The target is a carboxypeptidase regulatory-like domain-containing protein from Pirellulaceae.

Target sequence: MNRIWQSALALSAIACALWCGGCGSSEPPTGQVAGKVTYQGEPVTKGVVTFVNSETGIGASSELDSSGAYRIESVRAGDYQVAIQPPSAPSPEEMAEGAKAEKSPIPAKYHDPQASGLTATVNEGANTADFDVQ

Starting minibinder sequence: SERLRRMARQIREIYRLYREELEARKLKNEAHHRLVGAGYDDPELVEEFERNERIEKEKEEEYLAAFYRFKRENQ

Folding the sequences together gives this model.
């Protein structure tokens, strides 16, 4: 049987207006973070990498791509606890197009930044943070 | 026909359950935002996040079950 329903809903593209910087004073330093996540040597290709600042508790996150890579464009410099969390379920339209709901392949302790044992230091500019979890 | 009406009901159910899961997802994310802001040290915020996480997982399971049931019954 062919599919009875297909995605006919228009995806809304939300264009974010450029936020101009304020005047004057020193802005907090930020960096970009990129890296890869492996579990027992295999790329983790589904899930979300979350960075939580150890001092402030403020976080940032990025989805893992099909190669196990992630990228976070702007992260306040500092020390972070890191988690690798399960992906969210796809929409009905995405599921109809072949997306699958998949469980995270890694142990649950890595889902919590305070329990994972994963850390990173983010400096101004480009940063690489790879995680090979066991 | 009755087949088409049944399919339409199943599709409406899938979208209803997805909207319920999105609301539970929003509440979980809001609870997580508060927890991240407090630095994971506040036991009441940890409990609130964990409760919302359980609810969101339940809603997700209901949504996915409805989708996969529809797919099985209408192959």
């Amino acid at each position: 049987m062919n599919r009875i329903w297909q995605s006919a809903l228009a995806l809304s593209a939300i264009a974010c207006a450029l936020w101009c910087g304020g005047c004057g004073s020193s802005e907090p330093p930020t960096g970009q973070v990129a890296g890869k996540v492996t579990y027992q040597g295999e790329p983790v290709t589904k899930g979300v990498v979350t960075f939580v600042n150890s001092e402030t508790g403020i976080g940032a996150s990025s989805e893992l791509d099909s190669s196990g890579a992630y990228r976070i464009e702007s992260v306040r410099a500092g020390d972070y606890q890191v988690a690798i969390q399960p992906p969210s379920a796809p929409s009905p339209e995405e599921m109809a197009e072949g997306a699958k709901a998949e469980k995270s392949p890694i142990p649950a302790k890595y889902h919590d930044p305070q329990a994972s044992g994963l850390t990173a230091t983010v400096n101004e500019g480009a940063n690489t943070a790879d995680f090979d979890v066991q | 026909s009755e087949r088409l009406r049944r399919m339409a009901r199943q599709i409406r159910e899938i979208y209803r359950l997805y909207r319920e899961e999105l609301e539970a997802r929003k509440l979980k994310n809001e609870a997580h935002h508060r927890l991240v802001g407090a630095g994971y040290d506040d036991p009441e915020l940890v409990e609130e996040f964990e409760r919302n996480e359980r609810i969101e997982k339940e809603k997700e399971e209901e949504y996915l079950a409805a989708f996969y049931r529809f797919k099985r019954e209408n192959q």

All structures and binding effects described here come from computation, and none has been measured.

The first candidate carries the substitution Y40M, and predicted affinity falls relative to the starting design. The binder's Tyr40 lies in the loop between its two helices and rests against Val52, Pro113 and Gln114 of the target. With methionine there, the binder cannot be placed reliably. A flexible chain may be a poor stand-in for the ring in this arrangement, but there are no new contacts to check that against. The starting design is kept.

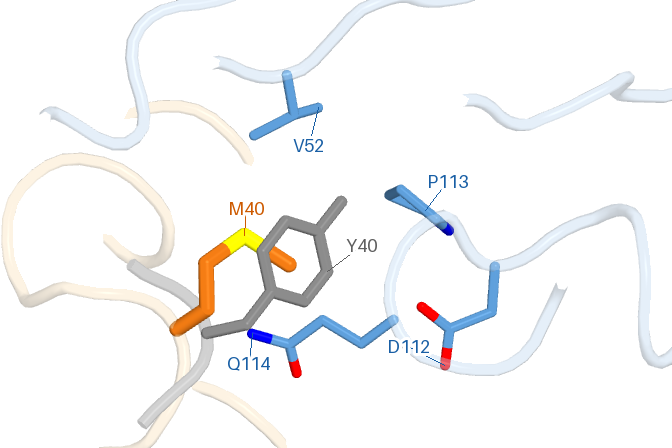
Y40M beside target Val52, Pro113 and Gln114, with the old side chain in gray, the new one in orange and target residues in blue. Each close-up shows one of several predicted models, with close polar atoms joined by dashes; some don't hold up in repeat predictions, and the text doesn't count them.

A candidate combining I11F, R25T, H32T and Y68W underperforms the starting design in silico by a wide margin. In the binder's first helix, Ile11 has no stable contact, Arg25 hydrogen-bonds to the backbone of target Ala89, and His32 only grazes target Gln85. Tyr68, in the second helix, leans on target Met95. Threonine is probably too short to replace the arginine's bond, but the candidate has no dependable binding mode, and the loss cannot be assigned to one substitution.

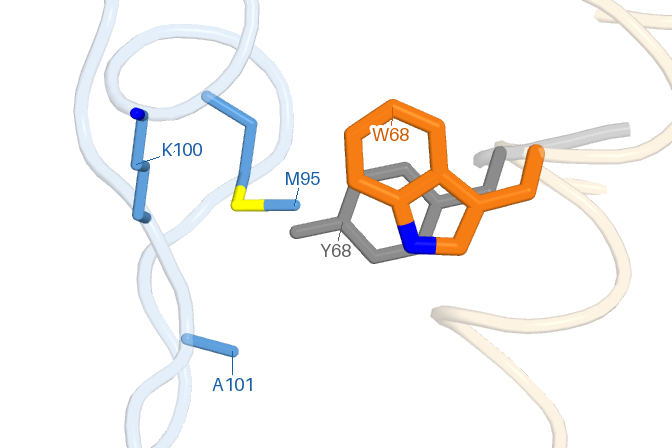
Y68W with target Met95, Lys100 and Ala101.

With Y40K, Y63L, L64F and F67M together, predicted affinity drops steeply and the binder's placement becomes uncertain. Besides changing the loop tyrosine, this set remodels the face of the second helix. There Tyr63 packs against target Ala89 and Pro92 and hydrogen-bonds to the backbone of Pro90 and Ser91, while the binder's Leu64 and Phe67 meet target Met95. Leucine at position 63 cannot make those bonds, which is one possible cause among several. The starting design stays.

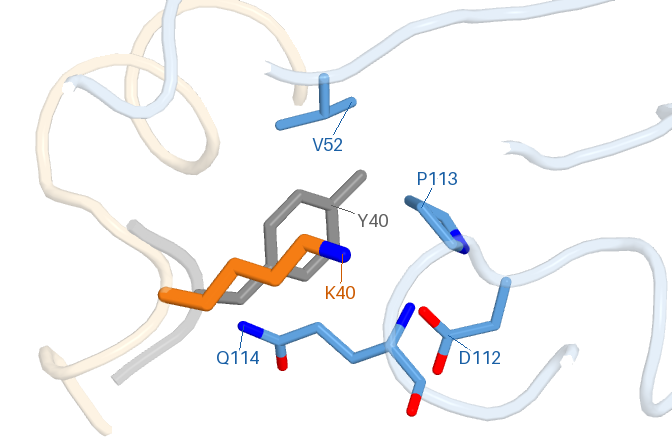
Y40K with target Val52, Asp112, Pro113 and Gln114.

Next comes E21Y, and predicted affinity rises. Glu21, in the binder's first helix, makes no lasting contact, whereas tyrosine lies against target Ser88 and Ala89 and hydrogen-bonds to the Ala89 backbone. A ring tipped with a hydroxyl seems well suited to a loop whose small side chains leave the main chain accessible. The binder also shifts, and its Arg25 trades the backbone of target Ala89 for that of Pro86. This candidate becomes the best design so far.

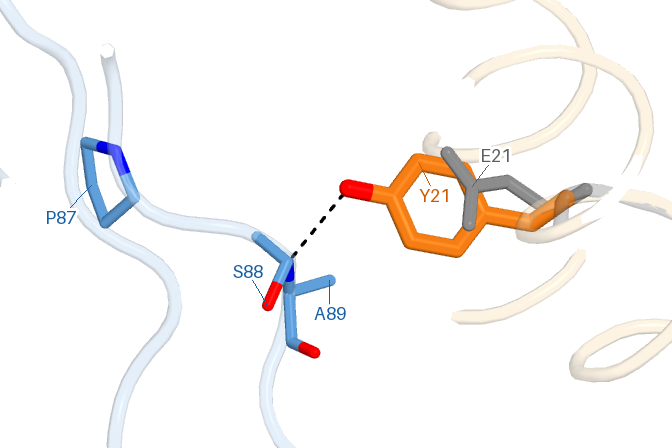
E21Y with target Pro87, Ser88 and Ala89.

Y21R, at the same position, sharply decreases predicted affinity. The tyrosine's contacts with target Ser88 and Ala89 give way to a complex with no well-defined arrangement. Arginine can donate hydrogen bonds too, so the result suggests that the shape and neutrality of the ring matter, or that another positive charge beside the binder's Arg25 is unwelcome. Tyr21 is retained.

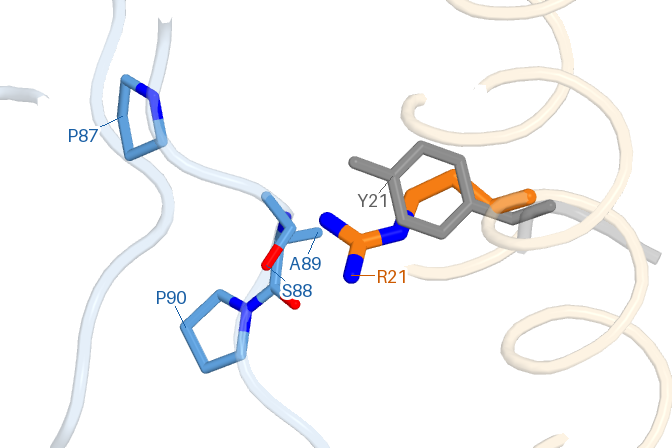
Y21R with target Pro87, Ser88, Ala89 and Pro90.

The H33F candidate strongly outperforms the best design so far in silico. His33, in the binder's first helix, hydrogen-bonds to target Asp112; phenylalanine instead settles on Thr50, Val52 and Gly59 in the target's strands. Glycine's lack of a side chain plausibly leaves room for a flat, nonpolar ring between its neighbors. As the binder repositions, its His32 takes over the bond to Asp112 and meets target Pro113, and its Asn29 gains a bond to target Gln85. H33F is carried forward.

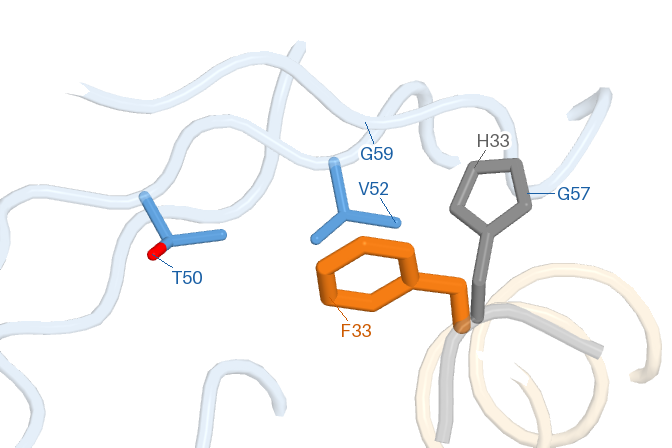
H33F with target Thr50, Val52, Gly57 and Gly59.

Y15F leaves predicted affinity essentially unchanged. The binder's Tyr15, early in the first helix, covers target Pro92 and Glu93 and hydrogen-bonds to the glutamate. Phenylalanine keeps the packing and gives up the bond. The hydroxyl therefore appears to add little, perhaps because water can satisfy the glutamate equally well. With nothing gained, Tyr15 stays.

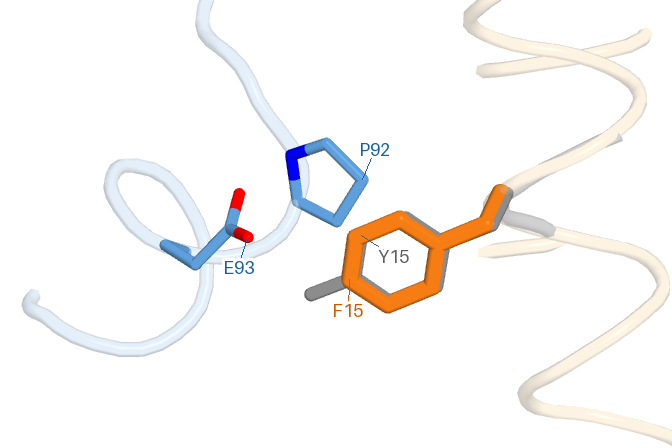
Y15F with target Pro92 and Glu93.

F33W likewise makes no appreciable difference to predicted affinity. Tryptophan occupies the same patch of target Thr50, Val52 and Gly59 as phenylalanine. The site evidently has room for a larger aromatic group, but the extra ring finds no new partner, and the design keeps Phe33.

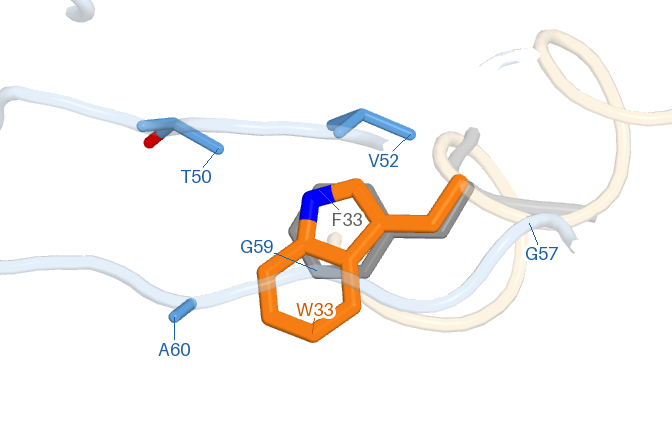
F33W with target Thr50, Val52, Gly57, Gly59 and Ala60.

With V36L, predicted affinity falls a long way. Val36, near the end of the binder's first helix, touches target Val52 and Pro113, and leucine keeps these while reaching Gln114 as well. Elsewhere, however, the binder's Asn29 loses its bond to target Gln85, and its His32 comes away from Pro113. The longer side chain may act as a wedge, adding contact locally while loosening the preceding turns of the helix. Valine remains.

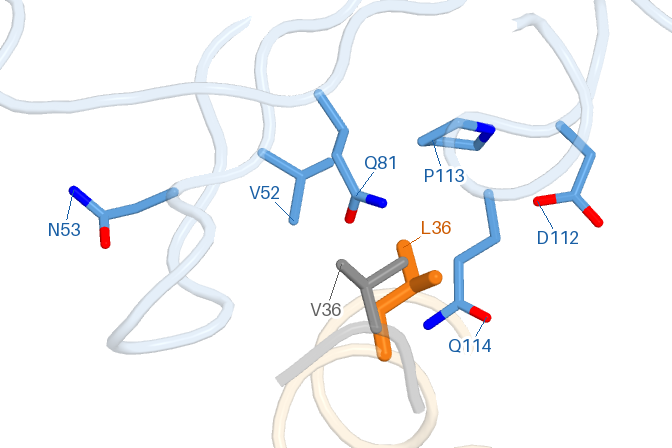
V36L with target Val52, Asp112, Pro113 and Gln114.

A candidate bearing I14V, F33L, Y40W and Y63D underperforms heavily in silico and yields no trustworthy complex. Valine shortens the binder side chain that touches target Pro92, and leucine removes the ring from the Val52 patch. Tryptophan replaces a tyrosine that now bonds to target Asp112 and lies against Gln114, while aspartate puts a short, charged group where Tyr63 meets the target's Ala89 to Pro92 stretch. Any of these could contribute, and none is adopted.

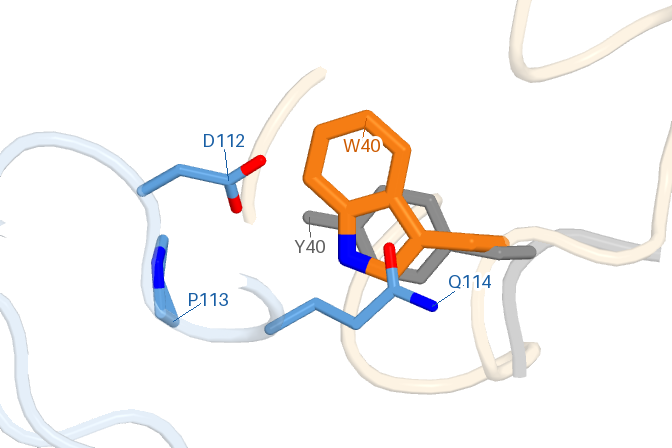
Y40W with target Asp112, Pro113 and Gln114.

When N29F, H32Q, Y40G and L64F are introduced together, predicted affinity increases. The binder's Phe29 packs against target Gln85, to which asparagine was hydrogen-bonded. Gln32 now supplies a bond to Gln85, giving up histidine's bond to target Asp112 but staying against Pro113. Gly40 also abandons Asp112 and only brushes Gln114, so a large side chain is not essential here.

On the second helix, Phe64 keeps leucine's contacts with target Met95 and Ala101 and extends to Ala89 and Pro90. The binder's Tyr18 gains a bond to the Ala89 backbone and contact with Pro90, and its Val36 moves from target Pro113 to Ser54. Broader nonpolar packing may outweigh the lost bonds, though the credit belongs to the set as a whole. All four substitutions enter the best design so far.

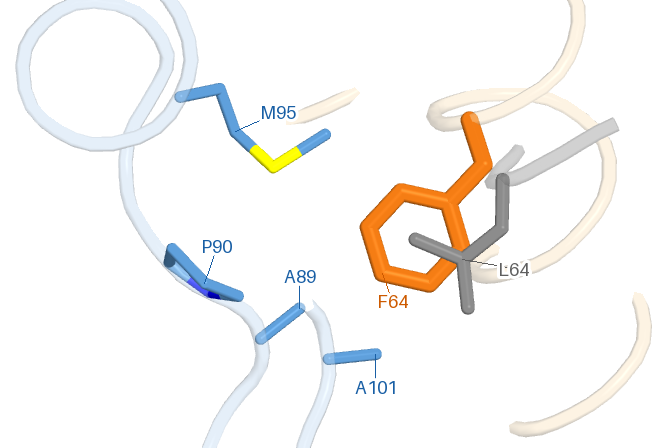
L64F with target Ala89, Pro90, Met95 and Ala101.

Y18Q brings a large decrease in predicted affinity. From the binder's first helix, Tyr18 spreads across target Pro90, Ser91 and Pro92 while bonding to the backbone of Ala89. With glutamine, no convincing complex emerges. An amide can form hydrogen bonds, but it probably lacks both the reach of tyrosine and the broad face that suits proline rings. Tyr18 is kept.

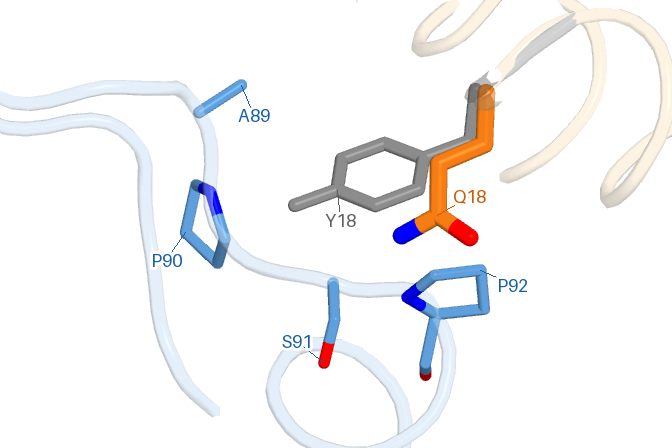
Y18Q with target Ala89, Pro90, Ser91 and Pro92.

Predicted affinity also falls markedly with R25D. The binder's Arg25 lies along target Ser88 and hydrogen-bonds to the backbone of Pro86, whereas aspartate, short and unable to donate to a carbonyl, holds no stable contact. The binder shifts, its Tyr18 loses target Ala89 and Pro90, and its Val36 leaves Ser54. Arginine thus seems to help position the whole helix, and it stays.

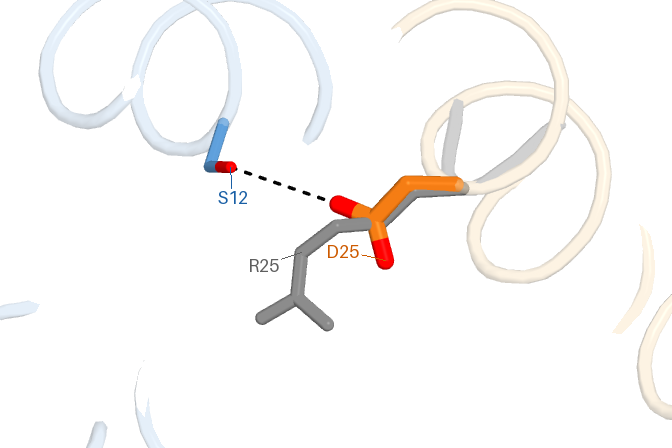
R25D with target Ser12.

The combination of R25T, Q32H, F33H and V36H substantially underperforms the best design so far in silico. Thr25 loses the arginine's hold on target Pro86 and Ser88, and His32 stays against target Pro113 without the bond to Gln85. His33 leaves the Thr50, Val52 and Gly59 patch for target Ile58, and His36 retains only Gln114. The binder's Tyr18 again loses Ala89 and Pro90. The first helix appears to loosen along its length, although the individual effects cannot be separated, and the set is dropped.

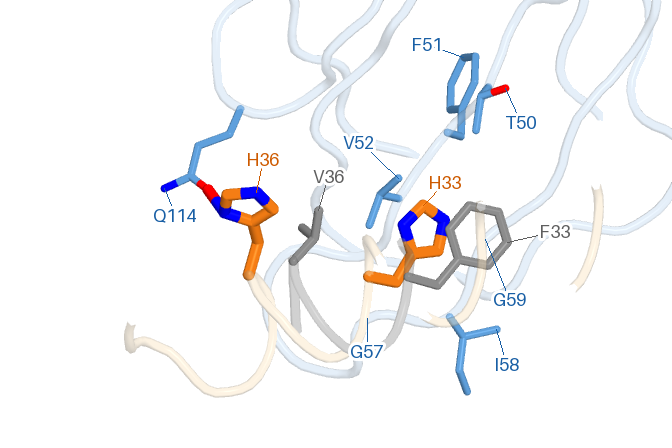
V36H and F33H with target Thr50, Val52, Ile58, Gly59 and Gln114.

Y63K on its own lowers predicted affinity greatly, leaving the binder without a settled position. The binder's Tyr63 rests on target Ala89 and Pro92 and bonds to the backbone of Pro90 and Ser91. Lysine offers a hydrogen-bond donor but no rigid ring, and would bring a charge into a largely nonpolar site. That reading also fits the earlier losses with leucine and aspartate, neither of which pairs a ring with a hydroxyl, though both came with other changes. Tyr63 remains.

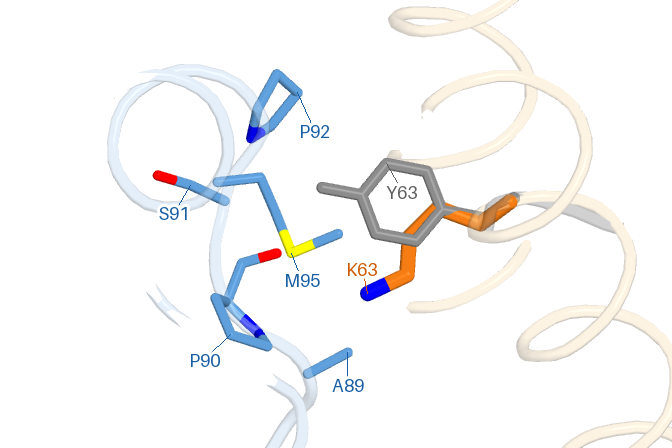
Y63K with target Ala89, Pro90, Ser91, Pro92 and Met95.

With G39N, predicted affinity holds about level. Gly39, in the binder's loop, hydrogen-bonds through its backbone to target Gln114. Asparagine makes only glancing contact with that residue, while the binder's Val36 regains target Pro113. Either these changes offset each other or this edge of the interface contributes little. Glycine is retained.

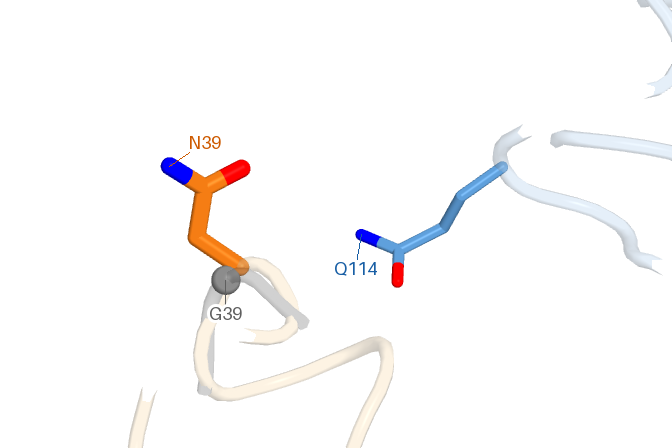
G39N with target Gln114.

A candidate with Y18F, G37A, Y63R and F64Q shows a steep fall in predicted affinity and cannot be positioned with any certainty. Phe18 lacks the hydroxyl for bonding to target Ala89, and Ala37 adds a methyl group where glycine skims the target from Asn53 to Gly57. Arg63 and Gln64 replace the binder's rings around target Pro90 and Met95 with flexible polar chains. The Y63K result makes position 63 a suspect, but the other substitutions may share the blame.

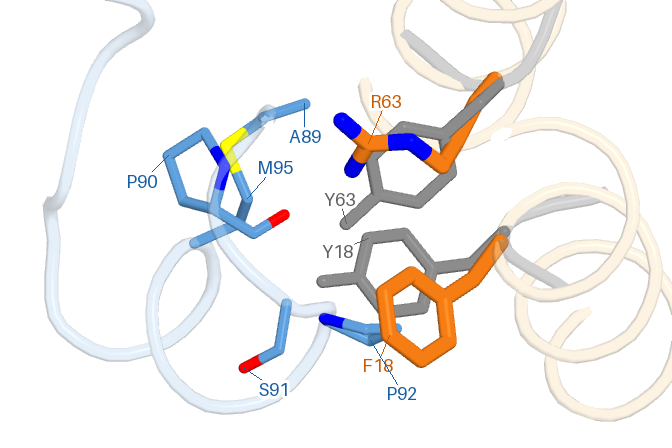
Y18F and Y63R with target Ala89, Pro90, Ser91, Pro92 and Met95.

The best design overall carries E21Y, N29F, H32Q, H33F, Y40G and L64F. It far outperforms the starting design in silico, and its interface is predicted with confidence.

Final sequence: SERLRRMARQIREIYRLYREYLEARKLKFEAQFRLVGAGGDDPELVEEFERNERIEKEKEEEYFAAFYRFKRENQ

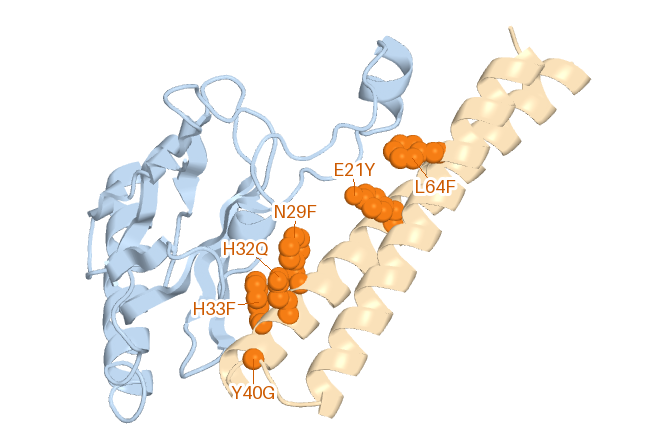
The final complex, with the target in pale blue, the binder in pale orange and side chains that differ from the start as orange spheres.

The predictions favor a binder that surrounds the target's proline-rich stretch from Pro86 to Pro92 with rings and backbone hydrogen bonds. Tyrosines at binder positions 18, 21 and 63 provide both, and Arg25 supplies a long donor that reaches Pro86. Next to them, the binder's Ile14 and an aromatic residue at position 15, with or without a hydroxyl, cover target Pro92, while its Phe64, Phe67 and Tyr68 gather around Met95.

On the target's strands, the predictions favor phenylalanine or tryptophan at binder position 33, over Thr50, Val52 and Gly59, with a compact valine at position 36. The binder's Phe29 and Gln32 suit target Gln85, although they are supported only as part of the set that includes Gly40 and Phe64. The binder's loop accepts glycine or asparagine at position 39. The changes to avoid, by these predictions, are flexible polar or charged replacements for the tyrosines at 18, 21 and 63, a short acidic residue at 25, extra bulk at 36 and, at least in the starting design, methionine at 40.